Swapping side chains on a minibinder for an SCP domain protein

The target was an SCP domain-containing protein from an Actinomycetota bacterium, or possibly one domain of it: MCSCRYLTLFLAVGSVAGAGGGSCYSHSKKDRSLAKRTNRARSNQDVAKLSLDPQLSYVAKRHSRSMASKNTLYHTASLGSLVTRWKTLGENVGYAGSVKSVHRAFMNSAGHKANILKSGYKNFGVGVVKKGGRIWATVVFEARKNPGTTLKMPSC

The starting design was an 88-residue minibinder: MVSVSVSVDEDGNAVVELAEDRPPLDDRFGALASIYIVLPGPVRIYIVEVEFGDASYALTLELVRREDDPASGRRKLTYRPSLRRLDD

Predicted structure:
């Protein structure tokens, strides 16, 4: 039988300096739903699952907010400058009535499906925004082990 | 139809975007796809094969302009891309 003591409340000065790299990023429920569907599609084709990266997701989320705000579908301008330590990038952008519908639309399109199933990718980022009765989605795919962004990640 | 654009990064590499050039379907749904690749450079002419979607393409990038920027110390390179589908 393990003897466990209750942790008393400590007032501790944090020893960890704030990171510029986005240590506190949180994915929404819709983000996680699209990420899960993306990796399920890869698993169904015997392709390795991608690692969901907070820096790539922040890039994707900011872009989805921009598309939703402008009510316009377009790729992230200068994506290759916003993402660091990359060798190959892919981007899917879309809107639909639901996360399920936008993913289905991606899988029914050769270019989008090719991005989702490309075996060389290692990481991805997902950003979903709901506005105006639509789901706006951006997915960024990346082939390196340790992707990054030039954007300032949100603070805790 | 696939469109191509190219830019140059801080290290002189060509950064190529291939994007699906396809009209919106309707008010309920729209989607665009792209890929980006890095070609080590600087090089005067790139001749490469790239895959996008279910097809392969011959991509040529020809250096058509070089402009030095003394303020930044950087060199601005401009390429003319051409893209040809290799499949029927």
């Amino acid at each position: 039988m393990c003897s466990c003591r209750y942790l008393t409340l400590f007032l501790a000065v944090g020893s960890v300096a704030g990171a510029g790299g986005g240590s506190c990023y949180s994915h929404s429920k819709k983000d996680r739903s699209l990420a899960k569907r993306t990796n399920r599609a890869r698993s169904n084709q015997d392709v390795a699952k991608l690692s969901l990266d907070p820096q790539l997701s922040y890039v994707a989320k900011r872009h989805s907010r921009s598309m939703a705000s402008k009510n316009t579908l377009y790729h992230t301008a200068s994506l290759g400058s916003l993402v660091t330590r990359w060798k190959t990038l892919g981007e899917n952008v879309g809107y639909a009535g639901s996360v399920k519908s936008v993913h289905r639309a991606f899988m029914n399109s050769a270019g989008h499906k090719a991005n989702i199933l490309k075996s060389g990718y290692k990481n991805f980022g997902v950003g979903v925004v709901k506005k105006g009765g639509r789901i706006w989605a951006t997915v960024v795919f990346e082939a390196r082990k340790n992707p990054g962004t030039t954007l300032k990640m949100p603070s805790c | 139809m696939v469109s191509v654009s190219v830019s140059v990064d801080e290290d002189g590499n060509a950064v190529v975007e291939l994007a699906e050039d396809r009209p919106p379907l309707d008010d309920r749904f729209g989607a665009l796809a792209s890929i980006y690749i890095v070609l080590p450079g600087p090089v005067r002419i790139y001749i490469v094969e790239v895959e996008f979607g279910d097809a392969s393409y011959a991509l040529t990038l020809e250096l058509v302009r070089r402009e030095d920027d003394p303020a930044s110390g950087r060199r601005k390179l401009t390429y003319r891309p051409s893209l040809r589908r290799l499949d029927d």

The site centred on a target strand running from Lys87 to Ala96, flanked by loop residues such as Leu73, His75 and Trp86 and helical residues such as Ala105, Phe106 and His112. Every structure and outcome here was computed, and none was measured at the bench.

Round 1 combined E17Q in the binder's second strand, F29W in a loop and V38A in its third strand. The old residues had no dependable contacts, since the starting design could not be placed with confidence. The computed result was much tighter binding. Gln17 grazed target His75, Trp29 rested on target Ala96 and Ala105, and Ala38 lay against target Trp86 while pairing backbones with Lys87. No single swap could be credited, and all three were carried forward as the current lead.

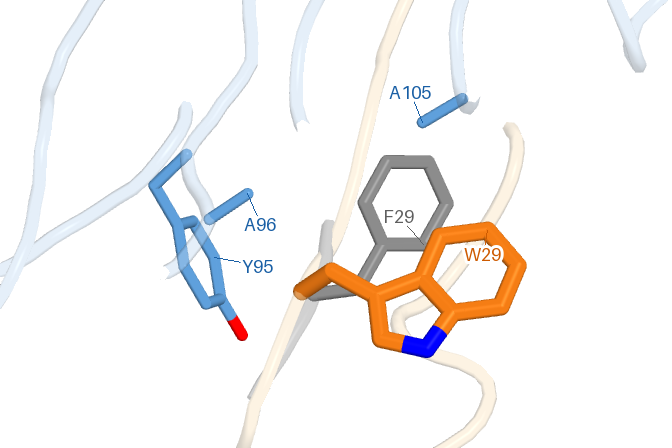
F29W, with the old side chain gray, the new one orange and target Tyr95, Ala96 and Ala105 blue. In every panel, a dashed line is a polar contact in that particular model; a bond that most other predictions lack is treated as absent in the text.

Round 2 tried S56R in the binder's fifth strand, where serine had no lasting contact with the target. With this swap, recognition was predicted to improve. Arginine found no steady partner either, so the contacts did not explain the gain. S56R was kept.

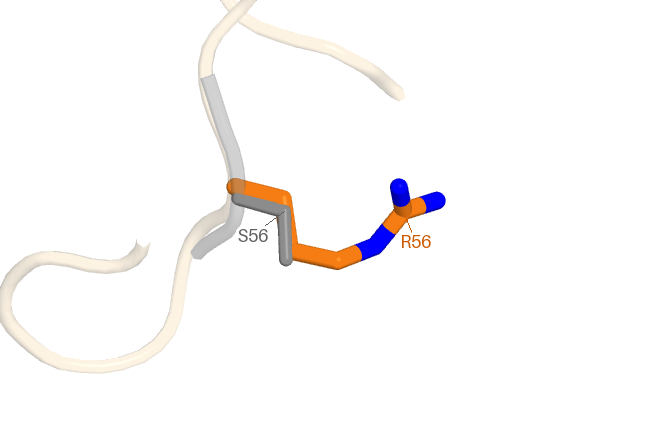
S56R, with no target residue near enough to draw.

Round 3 made F52W in the fourth strand, where phenylalanine brushed target Gly111. The binder was expected to be neither tighter nor looser than the current lead. Tryptophan settled against Gly111 and hydrogen-bonded to its backbone and to target Asn115, perhaps merely replacing bonds to water. The binder kept Phe52.

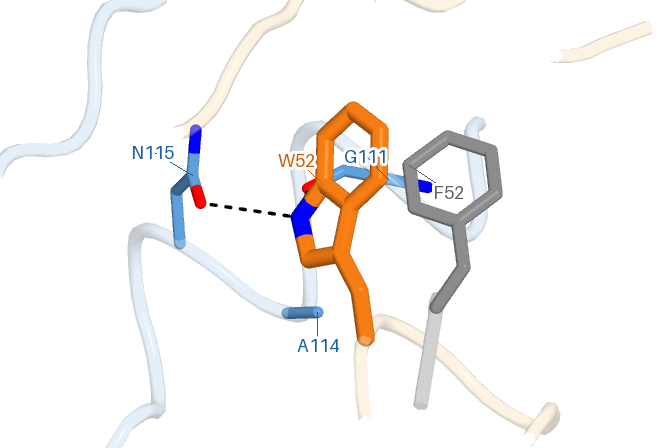
F52W beside target Gly111, Ala114 and Asn115.

Round 4 introduced Q17Y, replacing the glutamine that skimmed target His75. Modelled engagement of the target waned. Tyrosine touched His75 just as lightly, and binder Tyr36 gained a contact with target Gly80, neither of which clearly explained the loss. The swap was dropped.

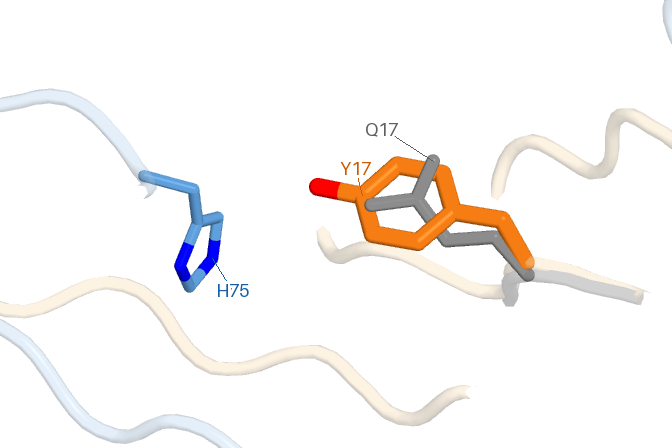
Q17Y near target His75, with the old binder laid onto the new pose.

Round 5 tested V15A in the second strand, where valine leaned on target Trp86. This variant was predicted to be a much weaker binder than the current lead. Alanine still reached Trp86, but the binder shifted position. Valine's branched bulk may have braced it against the ring, and valine stayed.

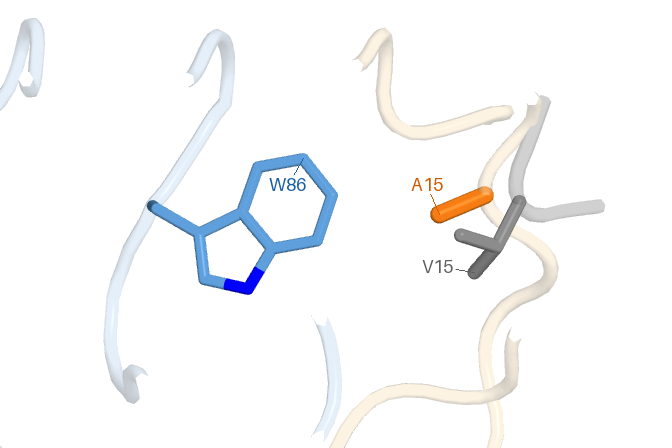
V15A near target Trp86, with the old binder laid onto the new pose.

Round 6 put S34E into the third strand. The serine sat against target His75, and its backbone hydrogen-bonded to target Glu91 and Asn115. Under this swap, the modelled interaction was strongly disfavoured. No reliable placement remained, possibly because a longer, negative side chain fitted poorly so close to Glu91. The swap was discarded.

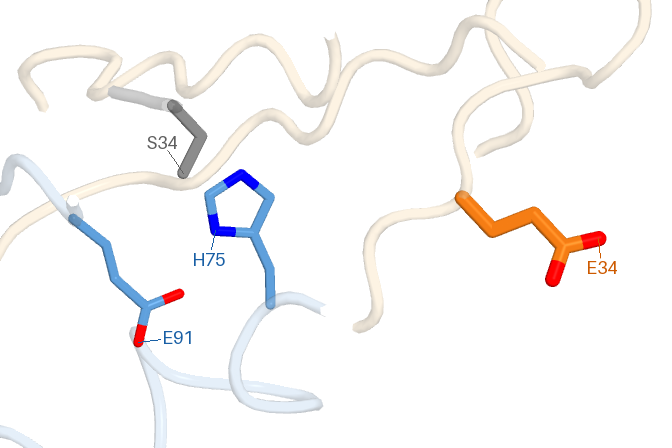
S34E laid onto the earlier pose, with target His75 and Glu91.

Round 7 tried G30V in the same strand, where glycine paired backbones with target Tyr95. Computed binding was far weaker, and the binder could no longer be confidently positioned. This spot may need glycine's small size or unusual backbone freedom, and glycine was retained.

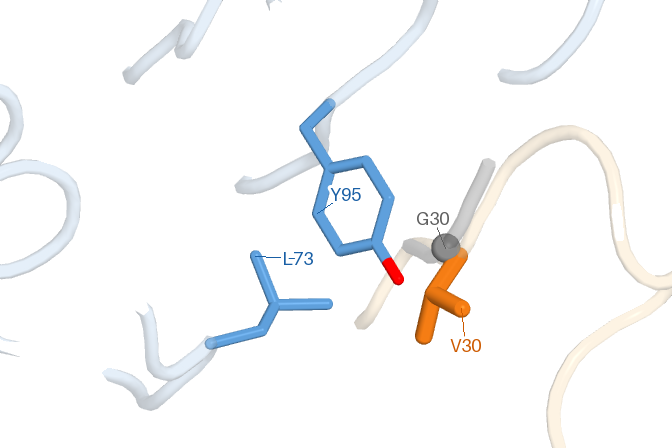
G30V beside target Leu73 and Tyr95.

Round 8 made Y36Q, also in the third strand. The tyrosine nestled among target Leu79, Trp86 and Leu89 and shared a backbone hydrogen bond with Leu89. Recognition was predicted to deteriorate sharply. No dependable complex emerged, suggesting that a smaller, polar amide could not replace a ring on this hydrophobic patch. The binder kept Tyr36.

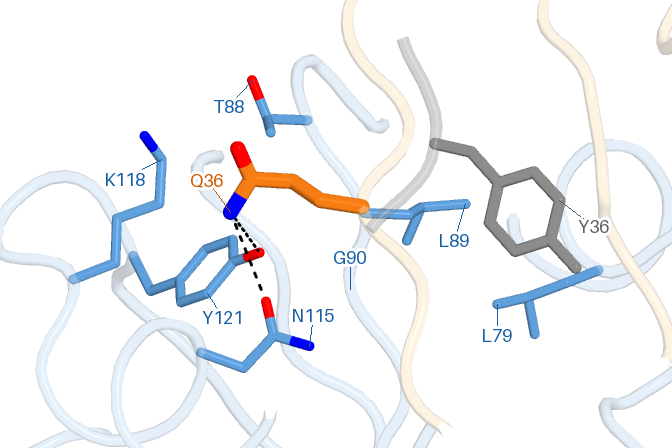
Y36Q among target residues including Leu79, Leu89 and Tyr121.

Round 9 applied W29F, reversing an earlier swap at the loop residue that covered target Ala96 and Ala105. Expected binding was about as tight as the current lead's. Phenylalanine held only Ala96, while binder Tyr36 gained a hydrogen bond to the backbone of target Thr76. The larger ring seemed dispensable in this setting, though it stayed in the design.

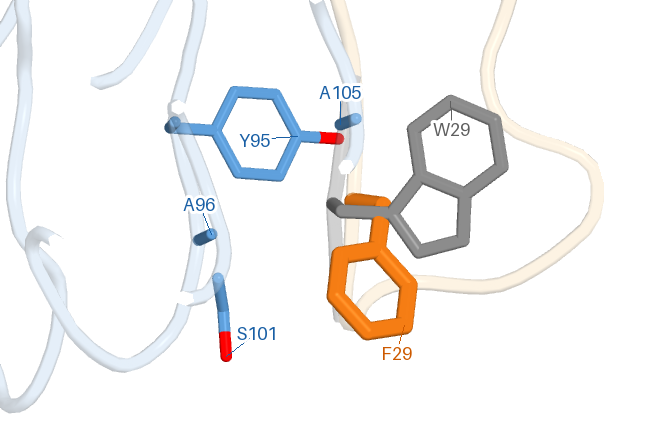
W29F with target Tyr95, Ala96, Ser101 and Ala105.

Round 10 tested L32F in the third strand. The leucine touched target Leu73, Tyr74, His75 and Val93, and its backbone bonded to target Val93 and His112. Predicted engagement fell steeply. Phenylalanine kept all those partners, and binder Tyr36 again bonded to target Thr76, so lost contacts were not the explanation. The rigid ring may have fitted less comfortably, and leucine remained.

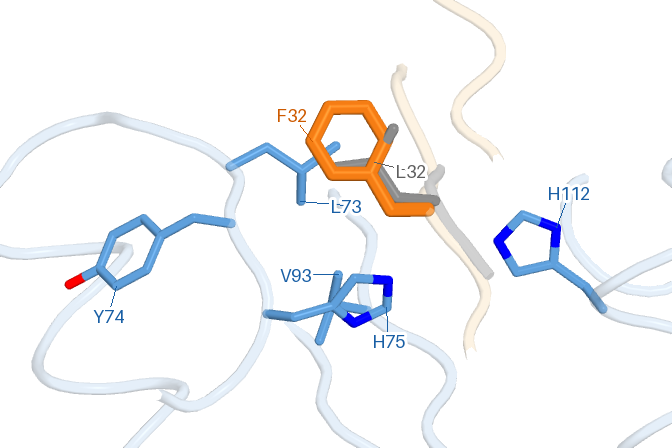
L32F with target Leu73, Tyr74, His75, Val93 and His112.

Round 11 combined R28Y, L32V and Y36N. Binder Arg28, in a loop, grazed target Tyr95, Ala96 and Gly97, while binder Leu32 and Tyr36 occupied the patches around target Leu73 and Trp86, respectively. The variant was modelled as a far weaker binder than the current lead. Its position shifted, and although Tyr28 kept the light contacts, Val32 lost its packing against target Tyr74 and Val93, and Asn36 against target Leu79 and Leu89. Thinner hydrophobic coverage was a plausible cause, but this round could not apportion blame. None of the swaps was kept.

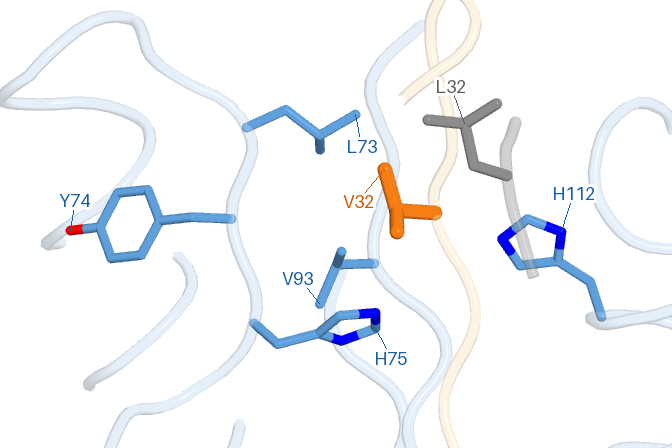
L32V from the combined swap, with target Leu73, Tyr74, His75, Val93 and His112.

Round 12 joined L32I, I37M and D54F. Binder Leu32 sat in its usual cluster, Ile37 in the same strand brushed target Trp86 and Lys87, and the loop residue Asp54 rested on target Ala110. Interaction was predicted to be heavily disfavoured. With no trustworthy structure to inspect, the three effects could not be separated, and all three swaps were dropped.

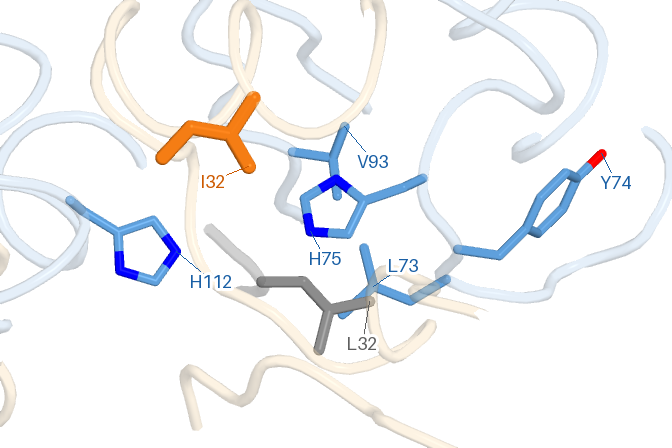
L32I laid onto the earlier pose, with target Leu73, Tyr74, His75, Val93 and His112.

Round 13 took L32V alone, replacing the leucine that spanned target Leu73, Tyr74, His75 and Val93. Computed binding was much weaker. Valine preserved the backbone bonds but lost Tyr74, probably for want of reach. This swap sufficed for a large loss without its round 11 companions, and it was set aside.

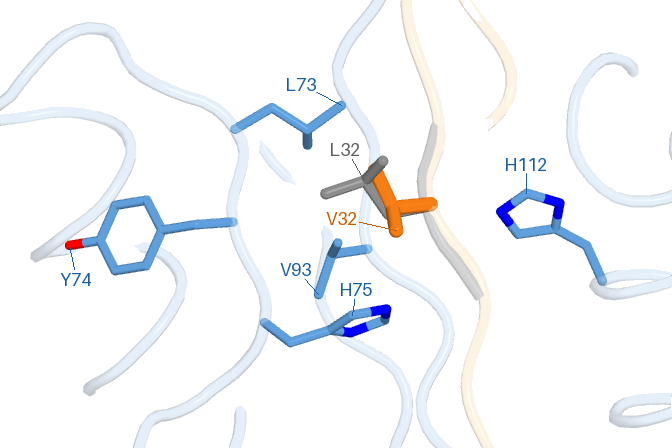
L32V alone, with target Leu73, Tyr74, His75, Val93 and His112.

Round 14 placed L32E in the same cluster. Recognition was expected to deteriorate, though less severely than with valine or phenylalanine. Glutamate kept the backbone bonds but packed only against target Leu73 and His75. Like leucine, it is neither aromatic nor branched next to the backbone, so shape may have mattered here as well as hydrophobicity. Leucine stayed.

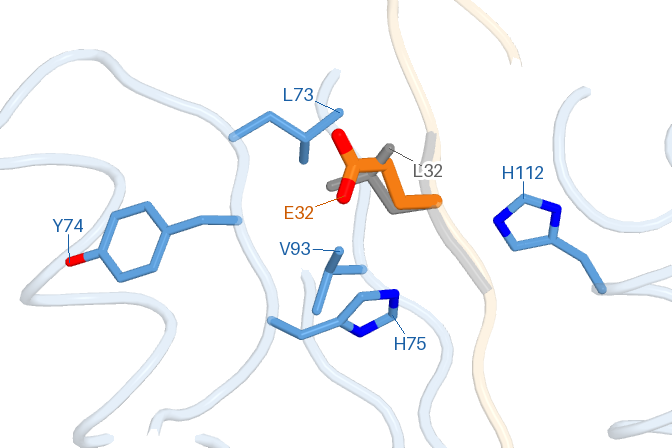
L32E with target Leu73, Tyr74, His75, Val93 and His112.

Round 15 made A31I in the third strand, where alanine touched target Phe106 and His112. The swap was predicted to give a tighter binder than the current lead. Isoleucine held both contacts and added target Ala105, apparently filling spare nonpolar space beside the helical residues. A31I joined the current lead.

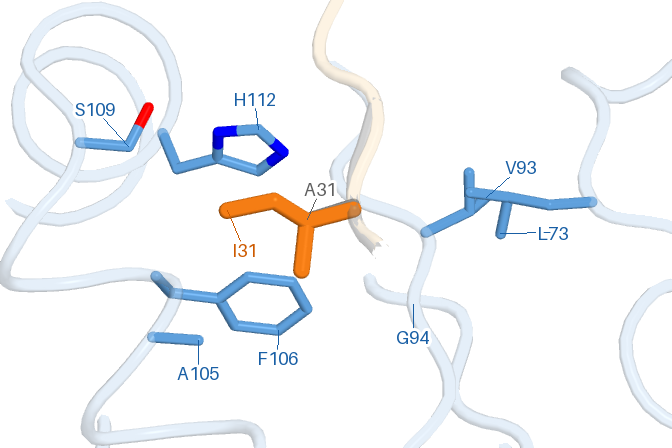
A31I among target residues including Ala105, Phe106 and His112.

Round 16 tried A33I further along that strand. This alanine lay against target Gly111 and His112, its backbone bonded to target His75 and His112. Modelled engagement declined. Isoleucine kept those contacts and also reached target Asn115, but its bulk may have crowded an already snug spot. The swap was not adopted.

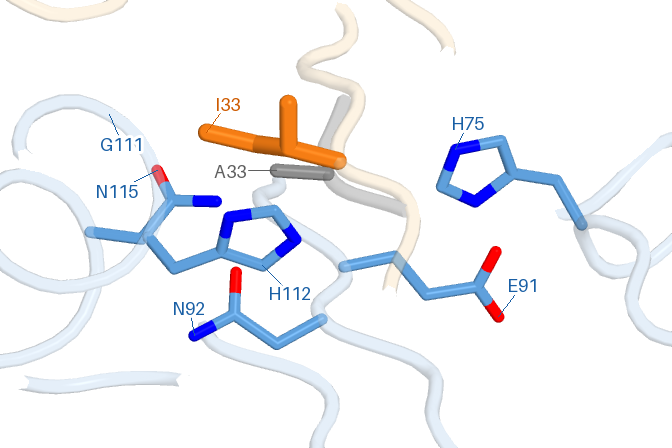
A33I among target residues including His75, Gly111, His112 and Asn115.

Round 17 tested R28K at the loop arginine that skimmed target Tyr95, Ala96 and Gly97. In predicted binding, the variant was much the same as the current lead. Lysine kept the positive charge and the same faint contacts, as might suit a peripheral position. Arginine was retained.

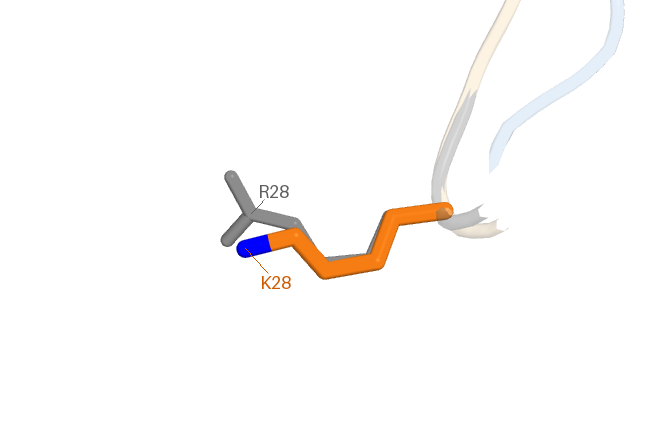
R28K, with no target residue close enough to show.

Round 18 introduced G30L at the glycine paired with target Tyr95. Under this swap, the computed interaction was strongly disfavoured. As with valine, no reliable placement survived, again suggesting a need for minimal bulk or a flexible backbone. Glycine stayed.

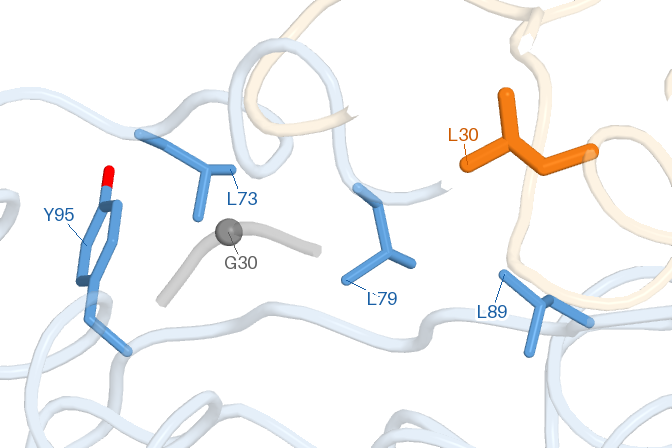
G30L laid onto the earlier pose, with target Leu73, Leu79, Leu89 and Tyr95.

The best design overall came from round 15 and carried E17Q, F29W, A31I, V38A and S56R. It had a confidently modelled interface and was predicted to bind far better than the start. Its sequence was: MVSVSVSVDEDGNAVVQLAEDRPPLDDRWGILASIYIALPGPVRIYIVEVEFGDARYALTLELVRREDDPASGRRKLTYRPSLRRLDD

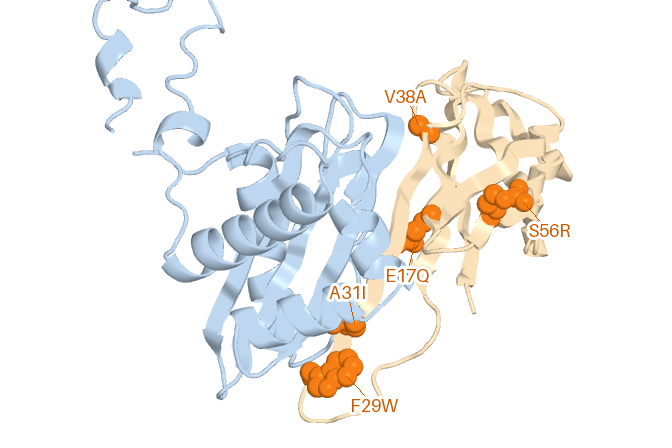
The final complex, with the target pale blue, the binder pale orange and side chains that differ from the start as orange spheres.

The predictions favoured a binder whose third strand ran alongside the target's strand, with binder Gly30, Leu32, Ser34, Tyr36 and Ala38 pairing backbones with target Tyr95, Val93, Glu91, Leu89 and Lys87. Along that binder strand they favoured glycine at 30, isoleucine over alanine at 31, leucine at 32, small residues at 33 and 34, and tyrosine's ring at 36, with binder Val15 helping to cover target Trp86. Binder positions 28, 29 and 52 tolerated similar side chains, and arginine at 56 helped for no visible reason. The predictions argued against bulk at 30 or 33, glutamate at 34, a smaller polar residue at 36, trimming position 15, and every replacement tried for the leucine at 32.